A tryptophan sits in a glutamate-rich loop of the target, a bacterial cyclic nucleotide-binding domain-containing protein. That loop and the nearby strands form the site for a nanobody binder.

Target sequence: MNFIWSNIFRDKKDAEDNTLELLRKVPIFAELKKRELSEFQRISHSRSYEKSETIFWEGEPGVGMYIIQSGRVQITQKCDEHSTGNILAELKNGDFFGELALLDDSPRSACAIAAEPTKVIGIFRPDLLSLFDRKPHLAISVLFKLADMIGNRLKATNQELKKLQEKLNTGKTS

Starting nanobody: QVQLVESGGGLVQAEGSLRLSCLVSGDVSNLYNMGWYRQAPGKQREFVARIYYGGRKSYADSVRGRFTISKDNSKKTLYLQMGSLQPEDTAVYYCRLGEFRDYWGQGTQVTVSS

In silico complex, binder last:
């Protein structure tokens, strides 16, 4: 099977689409053993999206998470049938999105749109929960890493808040 | 087991219209997260239109305003109404179902003569 990207002759490692290797690069899975990664591989599904295809809309049910194997995904808000909305982030190979499905099935907080032909690995929330029920030690490892990621985001947000507060103090000039 | 069967393709002159149907069989209670894709000879498959969980629809820029996707849950059928057809619309059209479980039909040929 031949995959052709925008740079069509970039070496794709010639059809070694190794889900395990992709999963190892995702931070919440990075410290899992090979057997544990194989459990995720068994519940993962490959899916492709074409250029301009919306993967999910803001407000839709959070049914699972995605890991980008190849391509580019824009995360946007206030999107509708006539507008892509405001671009919040642009994600590429190895990035992931929709990961809040690990917590609950709350509505999607943003739209995800394929900016070019994109291939993903999808993990469906019910399959993930079933795996966690069977392997609670695995669940603890993944959730601990997710908590670490949330903590790092909180630290980054606090730094931005401090930076904005400093700008406000300078703008007040005494 | 889920199967998708497309129909309604054929030969049509430019500026003509066609309506494609995709009959879904199997244990499917809802026709959301379904779409139409097409592949012209020698080209990569491209997205055409999709219906999402909330009932929202999206279209490729090349077909926006000319094509309309719709569904009938009681008949388990997805539709693509194609208007103002041009020779560039010539392709095999495929129906697709699912977000993670990925089901495809066999395709139906649409040929638009100039």
């Amino acid at each position: 099977m031949n995959f052709i990207w925008s740079n069509i002759f970039r070496d794709k490692k010639d059809a070694e689409d190794n889900t395990l290797e992709l999963l190892r690069k995702v931070p919440i899975f990075a410290e899992l053993k090979k057997r544990e990664l194989s459990e995720f591989q068994r519940i993962s599904h490959s899916r492709s999206y074409e250029k301009s295809e919306t993967i999910f809309w803001e407000g839709e049910p959070g049914v699972g998470m995605y890991i980008i194997q190849s391509g580019r995904v824009q995360i946007t808000q206030k999107c509708d049938e006539h507008s892509t909305g405001n671009i919040l982030a642009e994600l590429k190979n190895g990035d992931f999105f929709g990961e809040l499905a690990l917590l609950d099935d709350s509505p999607r907080s943003a739209c995800a749109i394929a900016a070019e032909p994109t291939k993903v690995i999808g993990i469906f929330r019910p399959d993930l929960l079933s795996l966690f029920d069977r392997k609670p030690h695995l669940a603890i490892s993944v959730l601990f890493k997710l908590a670490d990621m949330i903590g790092n985001r909180l630290k980054a947000t606090n730094q931005e808040l401090k930076k904005l507060q400093e700008k406000l103090n300078t703008g007040k000039t005494s | 087991q889920v199967q998708l069967v497309e129909s309604g393709g054929g030969l049509v002159q430019a500026e003509g219209s066609l309506r494609l149907s995709c009959l879904v069989s199997g244990d499917v209670s809802n026709l959301y997260n379904m779409g139409w894709y097409r592949q012209a000879p020698g080209k990569q498959r491209e997205f055409v239109a999709r219906i999402y969980y909330g009932g929202r629809k999206s279209y490729a820029d090349s077909v926006r305003g000319r094509f309309t996707i719709s569904k009938d849950n009681s008949k388990k059928t997805l539709y693509l109404q194609m208007g103002s057809l041009q020779p560039e619309d010539t392709a095999v059209y495929y129906c697709r179902l699912g977000e993670f479980r990925d089901y495809w039909g066999q395709g139906t040929q649409v040929t638009v003569s100039s």

All structures and binding outcomes here are computed, and none has been tested by experiment. Residues are numbered sequentially along each chain, not by an antibody scheme. Each mutant is made from and compared with the template, the best design so far.

## Mutant 1

Q: What do G54N, R56L and F100L do to predicted binding?

A: They weaken it greatly, and the template stays. In the template's CDR2, G54 grazes target E60 and R56 rests on target W57. In CDR3, F100 nestles among target H45, V63, Y66, F124 and their neighbours. Leucine may fill that patch less well, but the mutant has no reliable pose to show it.

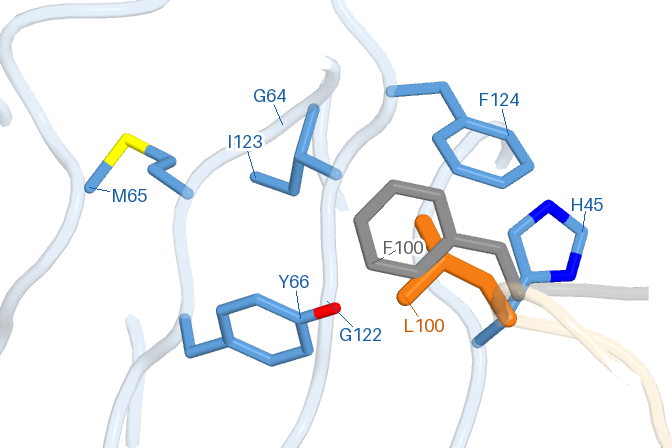
F100L beside target H45, Y66 and F124, with the old side chain gray, the new one orange and target residues blue. Dashes in these pictures mark polar contacts in a single prediction; some don't hold up in repeat predictions, and the text doesn't count them.

## Mutant 2

Q: Is the R56Y, G98D, E99Y mutant predicted to be the better binder?

A: No, it is predicted far worse and is dropped. The backbones of the template's G98 and E99 hydrogen-bond to target R47, and E99 also bonds to target Y66. Larger residues could disturb this stretch of CDR3, though the mutant's placement is too uncertain to tell.

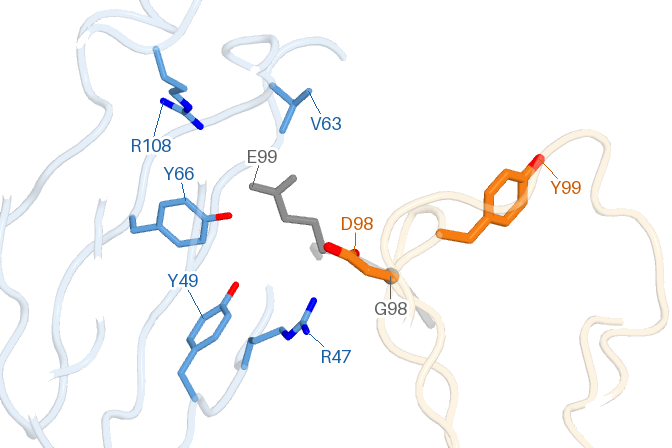
E99Y and G98D laid onto the template's pose, near target R47, V63 and Y66.

## Mutant 3

Q: Which direction does predicted binding move with G54K and G98N?

A: Downward, so the template stands. Both mutations replace a binder glycine, one near target E60 and one bonded to target R47. Glycine permits backbone shapes that other residues resist, which may matter here, but no dependable pose emerges.

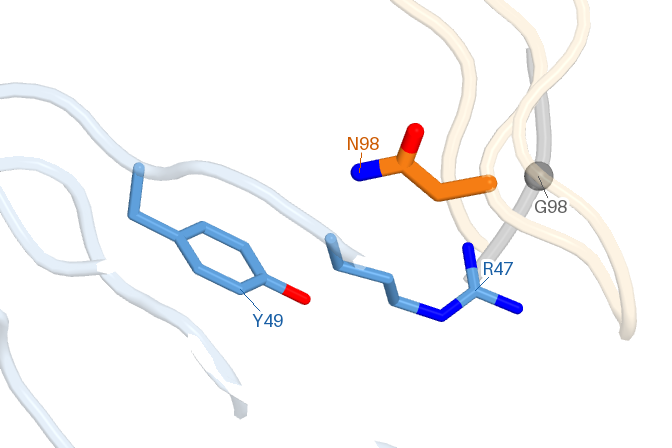
G98N near target R47 and Y49.

## Mutant 4

Q: What do N33F and R56S do to modelled binding?

A: They weaken it sharply and are discarded. The template's N33, in CDR1, has no lasting contact with the target, while R56 lies against target W57. Arginine stacks well on aromatic rings and serine has little reach, but without a trustworthy pose neither mutation can be blamed.

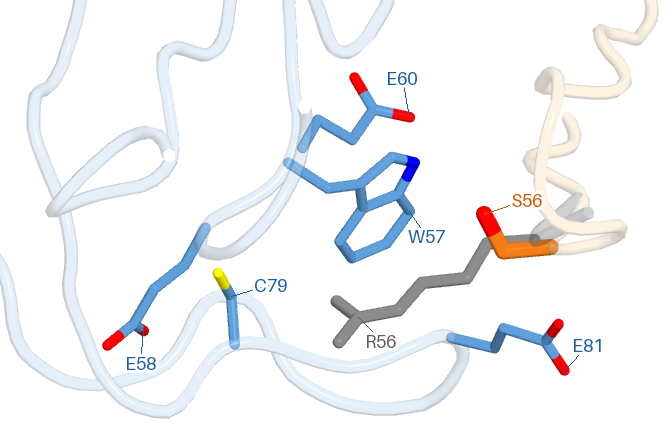
R56S laid onto the template's pose, near target W57, E58 and E60.

## Mutant 5

Q: Is the K57T, D102P mutant expected to bind better?

A: No, it is expected to be much worse, and the template is kept. The backbone of binder K57, in CDR2, bonds to target E81, and D102, in CDR3, brushes target S46 and R47. Proline restricts the backbone and might reshape CDR3. The mutant cannot be placed reliably, so the cause stays open.

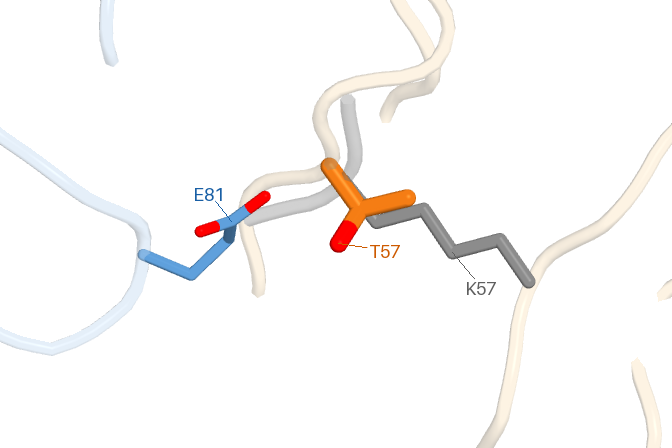
K57T beside target E81.

## Mutant 6

Q: Which way does computed binding move with R50K and E99D?

A: Upward, and this mutant becomes the template. In CDR2, K50 keeps the salt bridge to target E53 and remains near the like-charged target R47, but loses arginine's bonds to the backbone of target T54 and I55. The shorter D99 keeps its backbone bond to R47 and gives up target V63 and Y66. Binder R101 now packs against target F124. With mostly losses at the mutated positions, the contacts do not readily explain the gain.

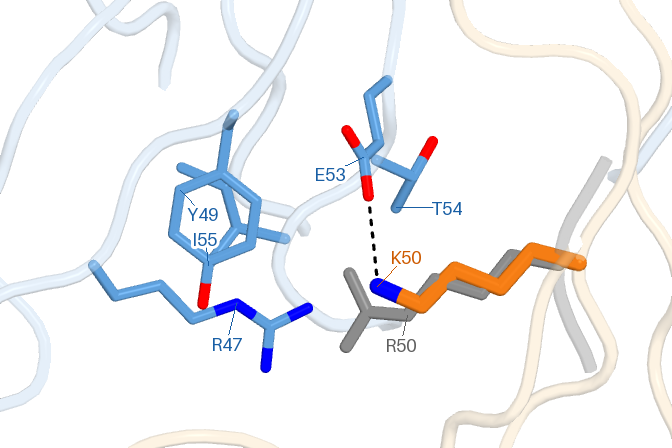
R50K among target R47, E53, T54 and I55.

## Mutant 7

Q: What do Y52N, F100I and R101H do to predicted binding?

A: They strengthen it greatly, and all three enter the template. The pose shifts. In CDR2, N52 stays against target W57 and trades tyrosine's bond to target T54 for one to target E60. I100 keeps target V63 and F124, reaches target P126 and bonds through its backbone to target R47. H101 only skims R47, where arginine had packed on target H45 and F124 and paired with target D127.

Binder K50 gains contacts with target T54 and W57, and both it and binder R96 move clear of R47's positive charge. Less repulsion plausibly helps, though no single mutation can take the credit.

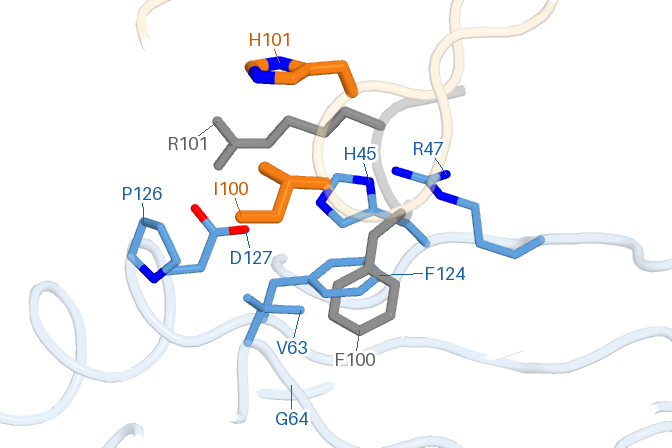
F100I and R101H near target R47, V63, F124, P126 and D127.

## Mutant 8

Q: Is the S58N, R96S mutant predicted to be the stronger binder?

A: No, it is predicted weaker and is set aside. In CDR2, N58 keeps serine's bond to target T54 and adds contacts with target S52 and W57. In CDR3, however, S96 loses arginine's salt bridge to target E53 and its bond to the backbone of target S48. The pose shifts, returning binder K50 to the vicinity of target R47. These costs appear to outweigh the new contacts.

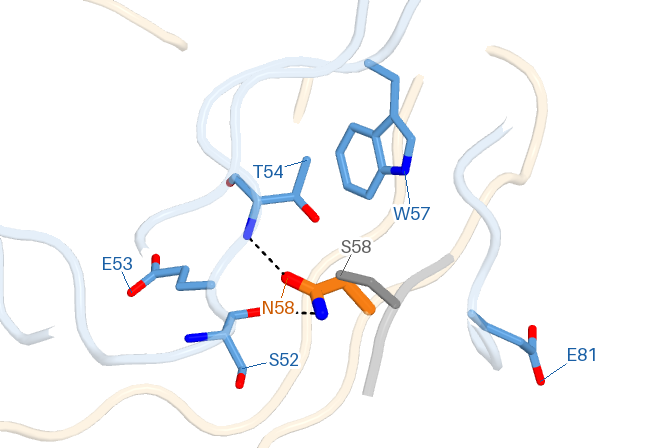
S58N near target S52, T54 and W57.

## Mutant 9

Q: Which direction does modelled binding take with N52M, Y59L and R96N?

A: Steeply downward, leaving the template unchanged. Methionine cannot reproduce N52's hydrogen bond to target E60, and asparagine lacks the charge that pairs R96 with target E53. Binder Y59 had rested on target E81. Lost polar contacts are a plausible cause, but the mutant's pose is unresolved.

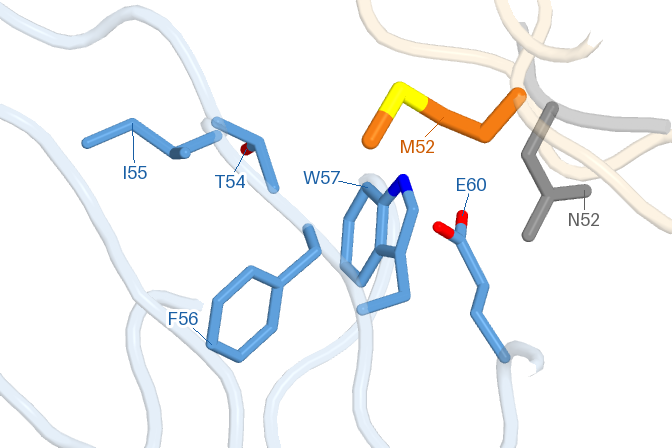
N52M near target T54, W57 and E60.

## Mutant 10

Q: What do K50L, K57Y and I100F do to expected binding?

A: They weaken it severely and are not kept. Leucine removes the charge that pairs binder K50 with target E53, while binder K57 had only slight contacts. Phenylalanine was tolerated at binder position 100 in the starting design, so its bulk alone is an unconvincing explanation. No credible pose settles the matter.

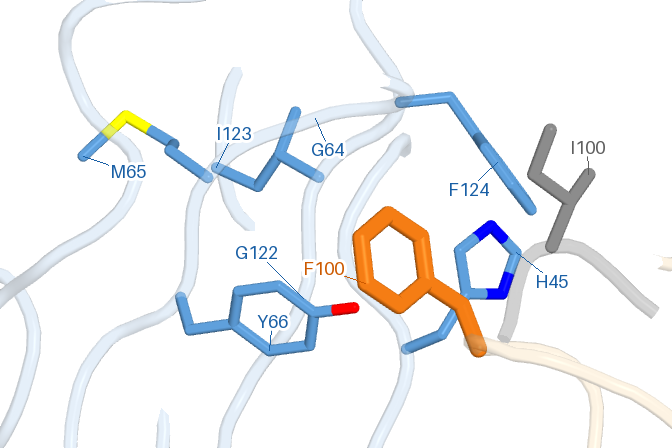
I100F near target H45, Y66 and F124.

## Mutant 11

Q: Is the S58G, D99N, D102E mutant predicted to bind better?

A: No, far worse by prediction, so the template remains. G58 lacks the hydroxyl that bonded to target T54, while N99 keeps the backbone bond to target R47. The template's D102 forms a salt bridge with R47, but the longer E102 hardly reaches it, suggesting that geometry matters as well as charge. Binder R96 also loses its bond to target S48.

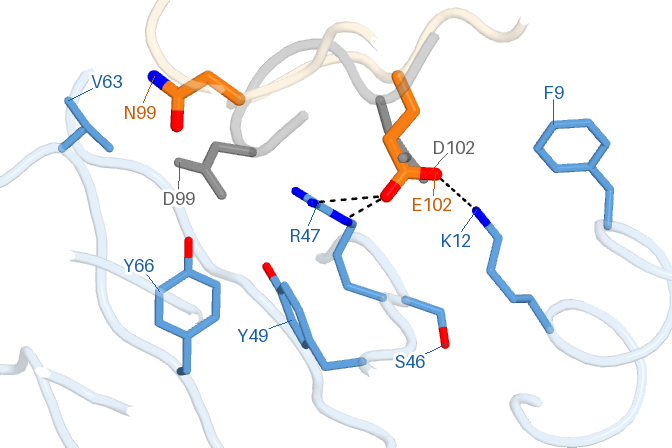
D99N and D102E near target S46, R47 and Y49.

## Mutant 12

Q: Which way does predicted binding go with K57M, D99M and I100W?

A: Far downward, and the mutant is dropped. M57 gains packing on target E81, and M99 on target V63. W100 keeps target F124 but loses V63, P126 and the backbone bond to target R47, perhaps because its large ring fits differently. Binder R96 again sits near R47, where removing D99's negative charge may worsen the repulsion.

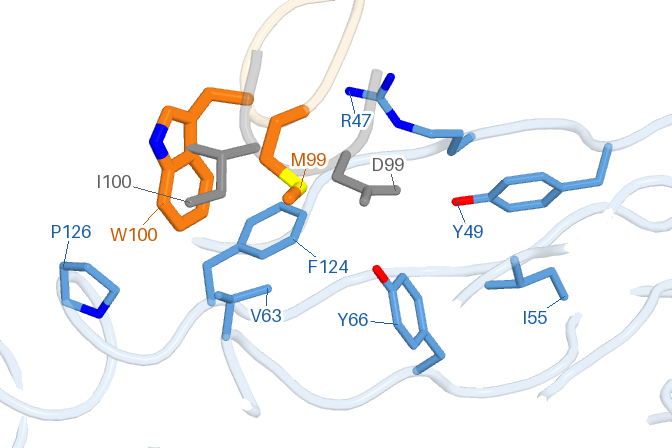
I100W and D99M near target R47, V63, F124 and P126.

## Mutant 13

Q: What do R56Q, I100L and D102Y do to computed binding?

A: They weaken it, and the template holds. Q56 keeps arginine's contacts with target W57 and E58 but loses the bond to target C79's backbone. L100 packs on target H45, R47 and F124, leaving V63 and P126 and losing its backbone bond to R47. Y102 gives up the R47 salt bridge and bonds to target S48, which binder R96 releases. The new contacts apparently do not repay these losses.

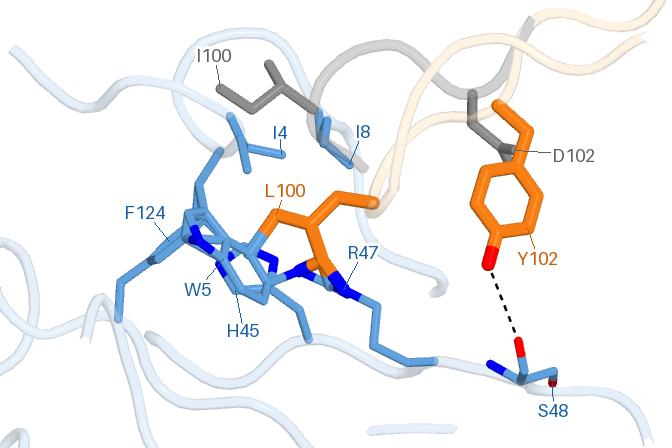
I100L and D102Y near target H45, R47, S48 and F124, with the template laid onto the new pose.

## Mutant 14

Q: Is the K57F, I100V mutant expected to be the better binder?

A: No, it is expected to be far worse and is not adopted. Valine is shorter than I100 and may not span target V63, F124 and P126. Phenylalanine removes binder K57's charge near target D80 and E81. With no convincing pose, both explanations are tentative.

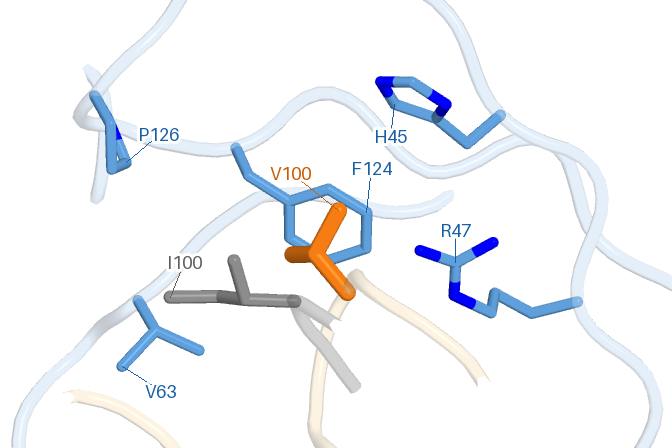
I100V laid onto the template's pose, near target V63, F124 and P126.

## Mutant 15

Q: Which direction does predicted binding move with K50Y, R56L and D102E?

A: Sharply downward, so the template is retained. Tyrosine cannot form K50's salt bridge with target E53, and leucine cannot make R56's side-chain hydrogen bonds. E102 already paired poorly with target R47 in mutant 11. Any of these could contribute, as the pose is undetermined.

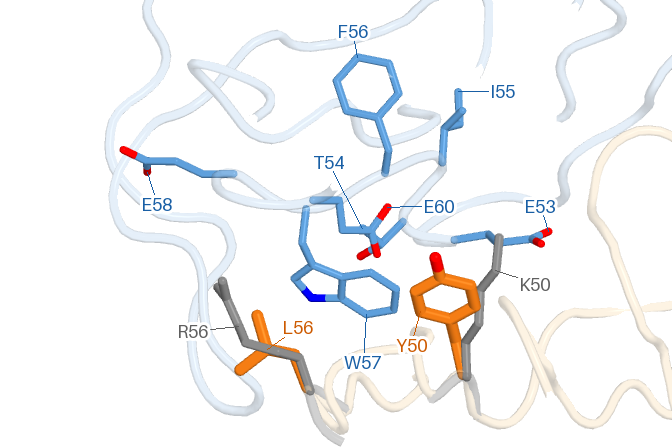
K50Y and R56L laid onto the template's pose, near target E53, T54, W57 and E58.

## What the target wants

The best design is mutant 7, carrying R50K, Y52N, E99D, F100I and R101H. Its modelled interface is confident, and it is predicted to bind far better than the start.

Final nanobody: QVQLVESGGGLVQAEGSLRLSCLVSGDVSNLYNMGWYRQAPGKQREFVAKINYGGRKSYADSVRGRFTISKDNSKKTLYLQMGSLQPEDTAVYYCRLGDIHDYWGQGTQVTVSS

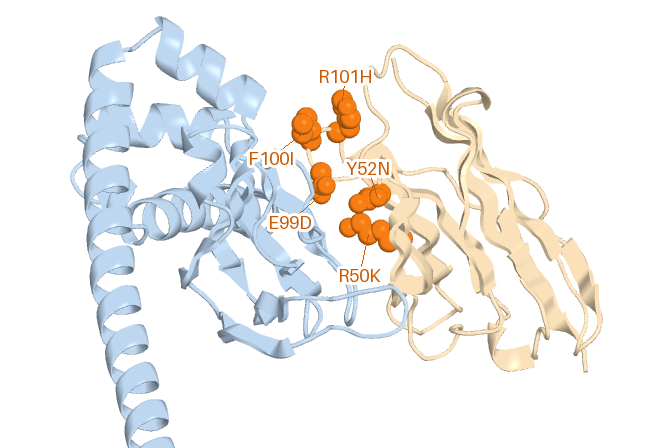
The final complex, with the target pale blue, the binder pale orange and the side chains that differ from the start as orange spheres.

Against the target's acidic loop, the predictions favor positive and polar binder residues: K50 and R96 at target E53, N52 at E60, S58 at T54, and R56 lying on W57. The binder's framework contributes Y37, R45 and F47 around target E50.

At target R47, they favor backbone bonds from binder positions 99 and 100 and an aspartate at 102. Isoleucine at 100 suits the hydrophobic patch of target V63, F124 and P126.

They disfavor positive charge close to target R47 and the loss of salt bridges to target E53. Every mutant replacing binder R56, K57 or G98 also fares worse. Because mutations always come in groups, these preferences are inferences about combinations, and no position is tested alone.